Mutational analysis of a minibinder against a Rhodococcus LiaF-like protein

The target is the cell wall-active antibiotics response LiaF-like C-terminal domain-containing protein from Rhodococcus.

Target sequence: MTAAGDSHELDRLRETAQVRLEKAVGDGRLTLEEYSEQAAVVWSRDADLARLRQLVPVDTPPPPVSRPQSTLIGIFGDTRRSGRWSLAVKTLALLLFGDVKLDLRSAVIGARTSTITLVTLFGDSTITVPEGVHVEVGGFDLFGDRELDAGAQDPGPGAPAIRVVSYSLFGDLRVRTR

Starting binder sequence: SKILIILININRIKTIRKAKRKERRKIKKAEKKIKKGDKEEKKKLKILKKALKFLEKLEKFFEKELKKALN

A model of the two together, with the target as the first chain:
Amino acid sequence: MTAAGDSHELDRLRETAQVRLEKAVGDGRLTLEEYSEQAAVVWSRDADLARLRQLVPVDTPPPPVSRPQSTLIGIFGDTRRSGRWSLAVKTLALLLFGDVKLDLRSAVIGARTSTITLVTLFGDSTITVPEGVHVEVGGFDLFGDRELDAGAQDPGPGAPAIRVVSYSLFGDLRVRTR
Amino acid sequence: SKILIILININRIKTIRKAKRKERRKIKKAEKKIKKGDKEEKKKLKILKKALKFLEKLEKFFEKELKKALN
């Protein structure tokens, strides 16, 4: 692609901005939605040098959140995570009865890719992601259904990823973008 | 505490009843598909009915435990 005279510098600024975003994620400073929004700006076609130089992750300390829990166990009753909470890089949810609802939009993440493994007997799982997130869904549901609601836009190269691996006997899985 | 045991069993029964309603909905959906000629759905329907029977037995078990706790 032949571009304006700033093309080489623009690519270097994008790479620098992306490295800073990934560092901020590793430091626990960004929610999933914040990261997806900033990555979309970094990799937009109409980004310019001034915007990229001004685009610095906010260095405000995040509000305290609980330590990330890598295992969620639900024997009876529903499990819900919403608002600001800490999403582990790898999460295993084991559910016998009841539903699980994970709203990841304001979840603080620790890596560009986060994996959620769901093993359910009964009950339904709902995972909500913001726009601009790569979503991968694996596993299988024996006697349940899957409903995957893709976002309106294809995420850019630096966007975060959420990998959902669901093994379910009788429950349904819904992954939705809002 | 005895009150805590009562509340725990009430919650368990409520959760199982919710699961039973979901399984009944899936059974109704499978019966519609079989009526439309989807023969593969017959195997699914058999399993769903067994799952409902299991949930009924589990509900009765916790109803019995609740009755014990109320005495």

All structures and binding outcomes described here are computed predictions, and none has been measured.

1. The first candidate puts tyrosine in place of binder Lys22, which forms salt bridges with target Asp99 and Asp124. The modelled interface deteriorates relative to the parent, the best design so far. No reliable binding arrangement emerges, probably because a neutral ring cannot replace the charge that pairs with both carboxylates.

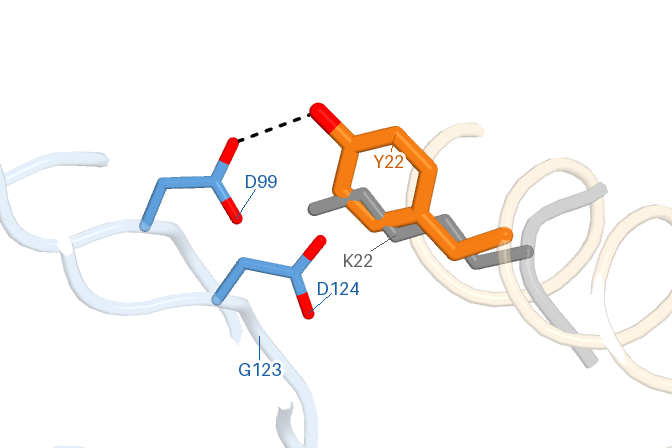
Tyrosine (orange) in place of Lys22 (gray), with target Asp99, Gly123 and Asp124 (blue). In every panel, a dashed line is a polar contact in that particular model; the text counts only contacts that most of the models share.

2. Proline is introduced in place of Leu48, which rests against target Phe170 from the binder's second helix. Predicted binding weakens, and the binder's position becomes uncertain. Proline likely disturbs the helix as well as removing a hydrophobic contact.

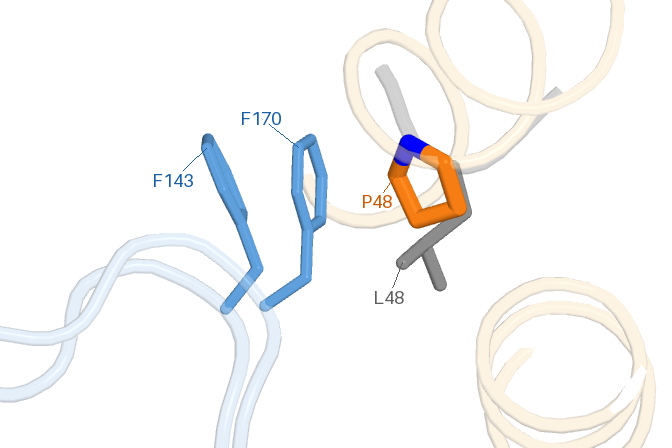
Proline in place of Leu48, overlaid on the parent's pose, with target Phe143 and Phe170.

3. The binder's first helix receives isoleucine in place of both Arg12, which contacts target Phe76, and Thr15, which contacts target Phe76 and Phe97. This candidate is predicted to bind more weakly. It cannot be placed reliably, and the effects of the two mutations cannot be separated.

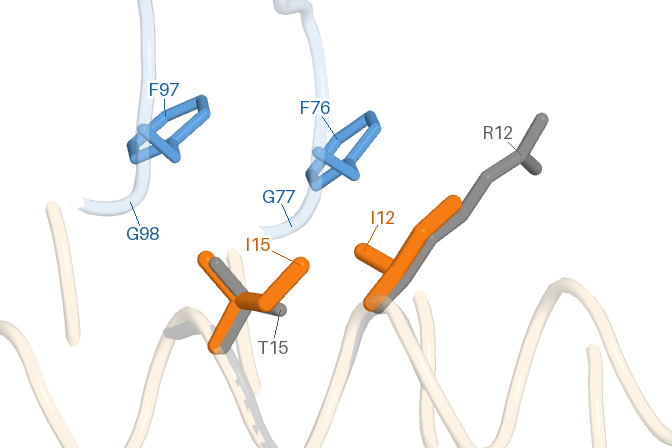
Isoleucine in place of Arg12 and Thr15, on the parent's pose, with target Phe76 and Phe97.

4. Methionine in place of binder Arg12 changes the side chain against target Phe76 while leaving Thr15 alone. The modelled interface deteriorates and is no longer well defined. Length and flexibility seem insufficient, suggesting a role for arginine's charge or its flat guanidinium group, which can stack on aromatic rings.

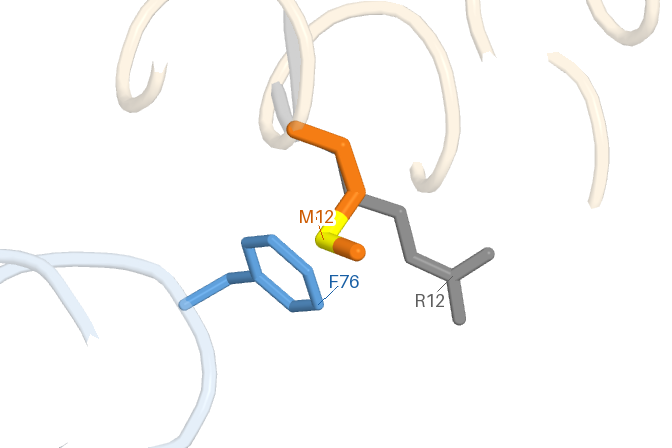
Methionine in place of Arg12, on the parent's pose, with target Phe76.

5. This candidate combines tyrosine in place of Asn11, which only grazes target Phe76 and Gly77, with serine in place of Phe62, which lies against target Phe76. Weaker binding is predicted, without a dependable structure of the complex. Loss of the aromatic contact is a plausible cause, although the bulky tyrosine may contribute.

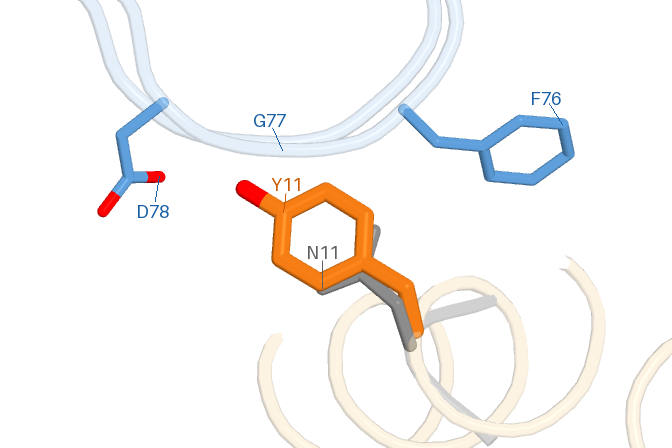
Tyrosine in place of Asn11, with target Phe76, Gly77 and Asp78.

6. The binder takes glutamine in place of Glu23, which contacts target Phe122 and Phe170, and methionine in place of Ile47, which contacts target Phe143 and Phe170. The modelled interface improves greatly, and this candidate becomes the parent. Gln23 keeps both partners, while Met47 keeps only Phe143. Removing a negative charge beside aromatic rings on an acidic surface may help, but this comparison alone cannot assign the gain.

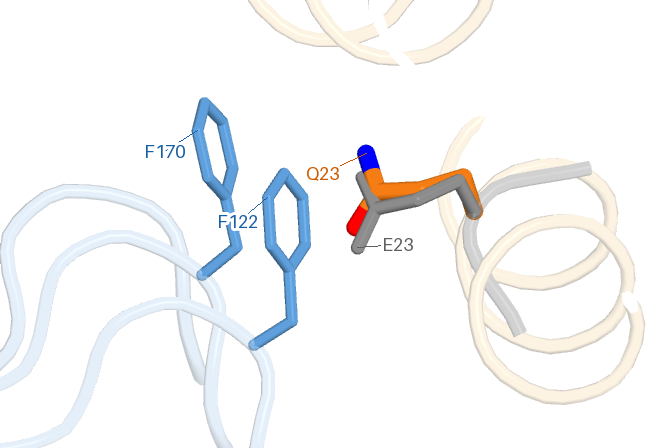
Glutamine in place of Glu23, with target Phe122 and Phe170.

7. In the new parent, valine goes in place of Arg12, still a neighbour of target Phe76. Predicted binding is far weaker, and no trustworthy contacts can be read. A short, branched side chain presumably cannot reproduce arginine's interaction with the ring.

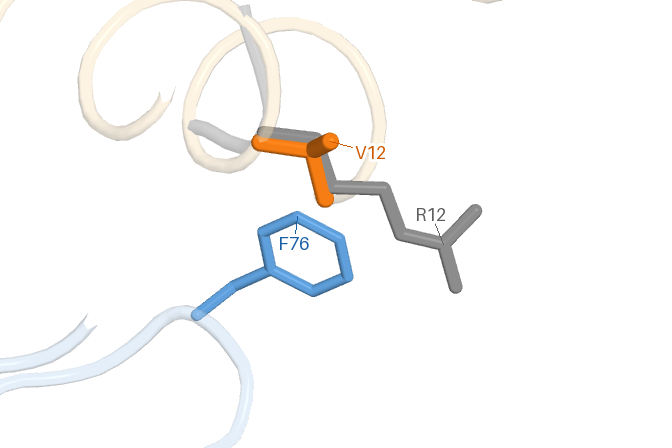
Valine in place of Arg12, on the parent's pose, with target Phe76.

8. Alanine in place of binder Arg12 presents a small, helix-favoring residue to target Phe76. The modelled interface deteriorates sharply, leaving the binder's placement unresolved. Since alanine suits helices, the missing arginine side chain is a likelier cause than backbone strain.

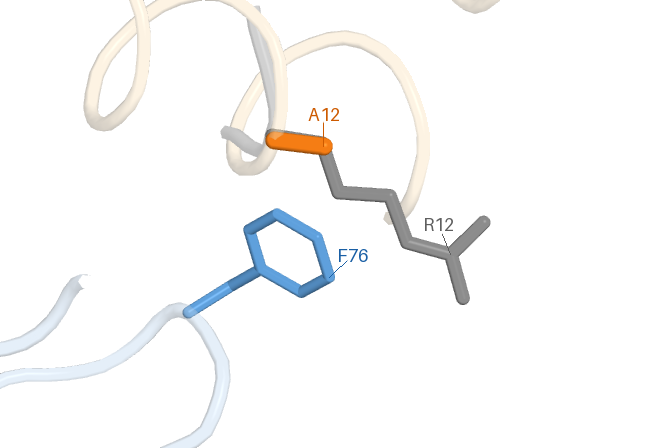
Alanine in place of Arg12, on the parent's pose, with target Phe76.

9. The binder's second helix receives phenylalanine in place of Ala51, whose methyl group meets target Phe122 and Phe170. The candidate is predicted to bind much more weakly. Phe51 reaches both rings and also target Leu169, but binder Phe54 loses its contact with Phe122. The added bulk may hold the helix away from the target.

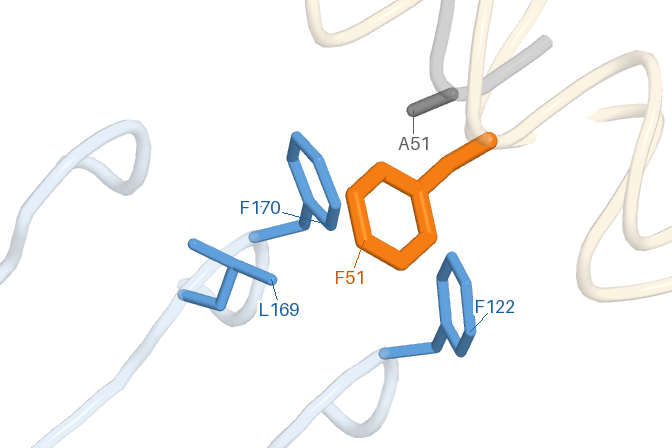
Phenylalanine in place of Ala51, with target Phe122, Leu169 and Phe170.

10. Phenylalanine in place of binder Ile16, which touches target Phe76, accompanies methionine in place of Gln23, which touches target Phe122 and Phe170. The modelled interface deteriorates. Both positions keep their partners and Phe16 adds target Phe97, but binder Phe62 loses Phe76. Either crowding by the new ring or loss of the polar amide could be responsible.

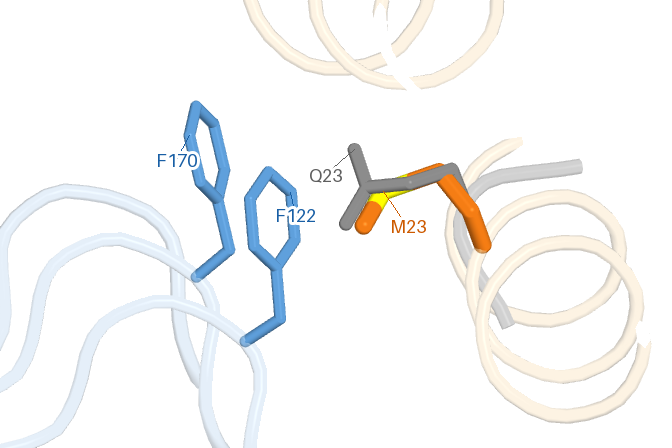
Methionine in place of Gln23, with target Phe122 and Phe170.

11. Isoleucine in place of Met47, which sits against target Phe143, restores the binder's original residue. Predicted binding is essentially unchanged, and the parent retains methionine. Ile47 contacts target Phe143 and Phe170, and binder Lys26 also settles against Phe170. The reversion implies that Gln23 supplies most of the gain in candidate 6.

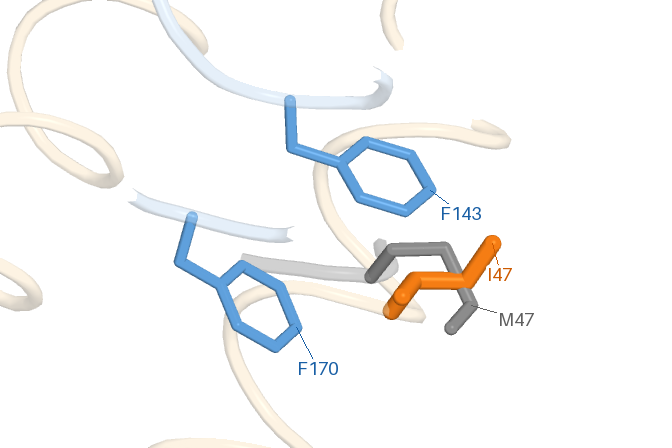
Isoleucine in place of Met47, with target Phe143 and Phe170.

12. Alanine is set in place of Phe54, a residue of the binder's second helix that leans on target Phe122. The candidate is expected to bind more weakly. Ala54 makes no persistent contact with the target, so the packing between the two rings appears useful.

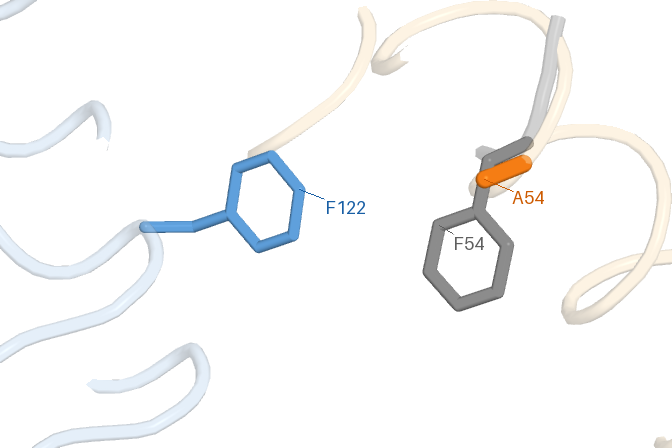
Alanine in place of Phe54, with target Phe122.

13. One turn further along, asparagine stands in place of Leu58, which contacts target Phe97. The modelled interface is about as good as before, and the parent is kept. Asn58 has no lasting target partner, suggesting that the leucine contact contributes little in this parent.

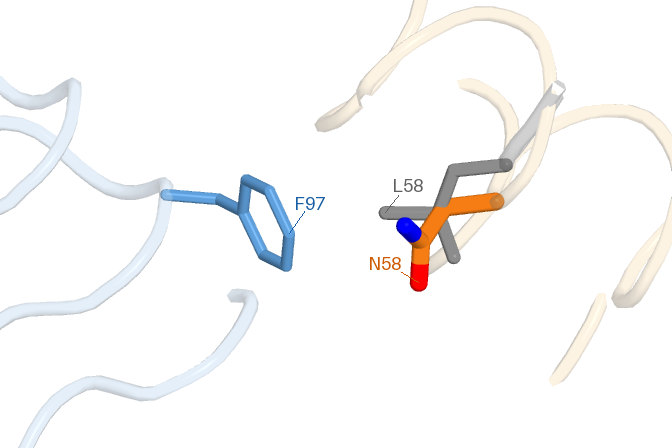
Asparagine in place of Leu58, with target Phe97.

14. Valine in place of binder Ala51 modestly enlarges the side chain facing target Phe122 and Phe170. Predicted binding falls steeply, and the complex has no dependable geometry. Together with the phenylalanine result, this suggests that there is little room here, though valine's low helix propensity may also matter.

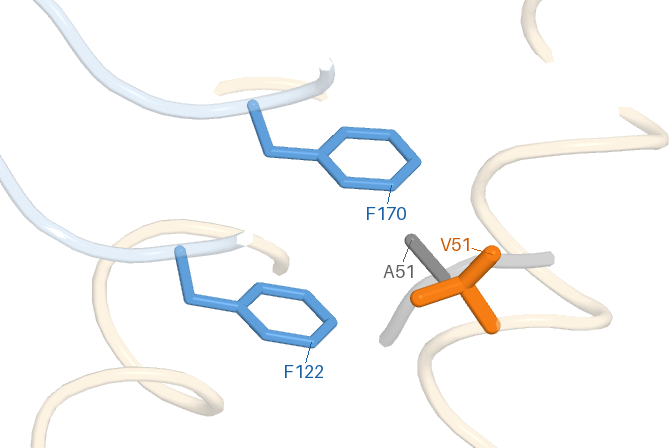
Valine in place of Ala51, with target Phe122 and Phe170.

15. Glycine in place of binder Ala51 removes the methyl group that meets target Phe122 and Phe170. The candidate is predicted to bind more tightly and becomes the parent. Gly51 only brushes those rings, while binder Ile16 and Phe54 both gain contact with target Phe97. The extra room probably lets the helices seat better, outweighing glycine's usual cost to helix stability.

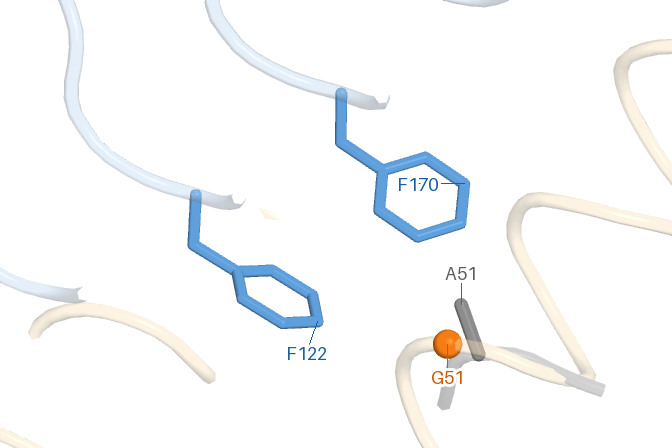
Glycine in place of Ala51, with target Phe122 and Phe170.

16. Isoleucine is put in place of both Thr15 and Met47 of the binder. In this parent, Thr15 hydrogen-bonds to the backbone of target Phe76 and contacts Phe76 and Phe97, while Met47 meets target Phe143. The modelled interface deteriorates. Ile15 keeps the packing but loses the hydrogen bond, Ile47 adds target Phe170, and binder Ile16 loses Phe97. Because Ile47 alone is neutral in an earlier parent, the mutation at position 15 is the likelier cause.

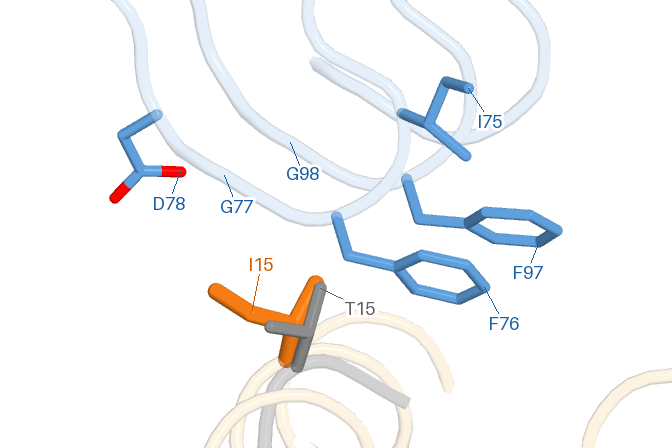
Isoleucine in place of Thr15, with target residues including Phe76, Gly77 and Phe97.

17. Alanine in place of Arg12, which still lies against target Phe76, is now tested in the parent carrying Gly51. Much weaker binding is predicted, and the binder again lacks a clear position. The improvement elsewhere apparently does not relieve the dependence on arginine.

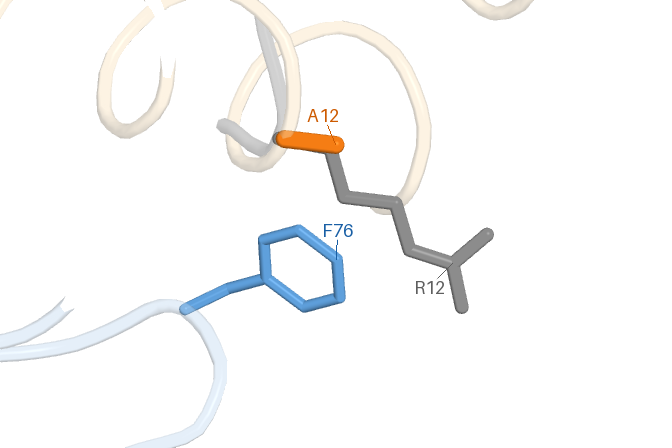
Alanine in place of Arg12, on the parent's pose, with target Phe76.

18. The binder's first helix takes leucine in place of Ala19, which scarcely reaches target Phe122. The modelled interface improves, and the mutation is kept. Leu19 nestles against target Phe97 and Phe122, and binder Leu58 gains target Phe76. Binder Asn11 and Thr15 lose their hydrogen bonds to the Phe76 backbone, and Thr15 also loses its packing there. The added hydrophobic burial seems to outweigh these losses.

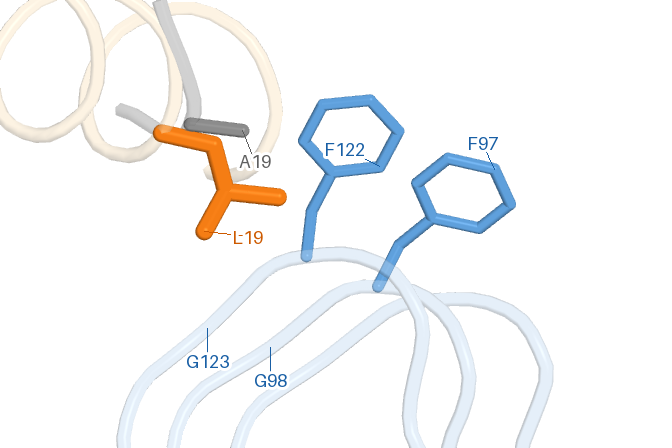
Leucine in place of Ala19, with target Phe97, Gly98, Phe122 and Gly123.

The best design overall is candidate 18, which is predicted to bind far more tightly than the starting binder and has a confidently modelled interface. It carries leucine in place of Ala19, glutamine in place of Glu23, methionine in place of Ile47 and glycine in place of Ala51.

Final binder sequence: SKILIILININRIKTIRKLKRKQRRKIKKAEKKIKKGDKEEKKKLKMLKKGLKFLEKLEKFFEKELKKALN

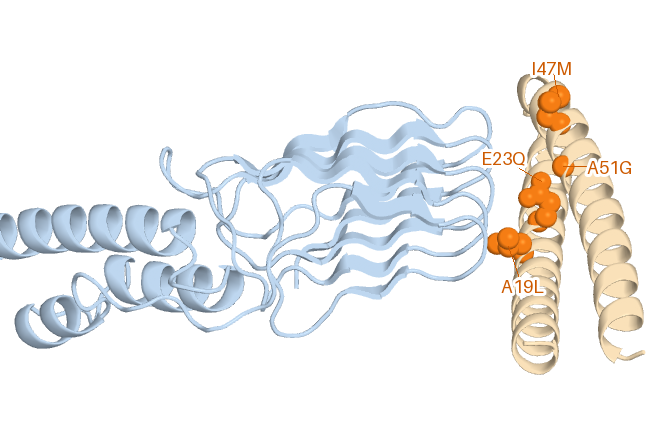
The final complex, with the target pale blue, the binder pale orange and the mutated side chains as orange spheres.

The predictions favor a binder that covers the target's loop phenylalanines (Phe76, Phe97, Phe122, Phe143 and Phe170) and offers positive charge to the nearby aspartates. Binder Lys18, Lys22, Lys26, Lys29 and Lys44 together pair with target Asp78, Asp99, Asp124 and Asp145, although only Lys22 is tested by mutation. Against the rings, the preferred binder residues are arginine at 12, leucine at 19, neutral glutamine at 23 and phenylalanine at 54, with glycine at 51 apparently leaving room for close packing.

Binder Ile16, Leu48, Leu55 and Phe62 add hydrophobic contacts whose individual value is less certain. Position 47 accepts methionine or isoleucine, and position 58 tolerates asparagine in the parent tested. The predictions disfavor replacing Arg12 or Lys22, a negative charge at 23, proline at 48, bulk at 51 and probably isoleucine at 15. Even on this aromatic surface, a larger hydrophobic side chain appears to help only where there is space to fill.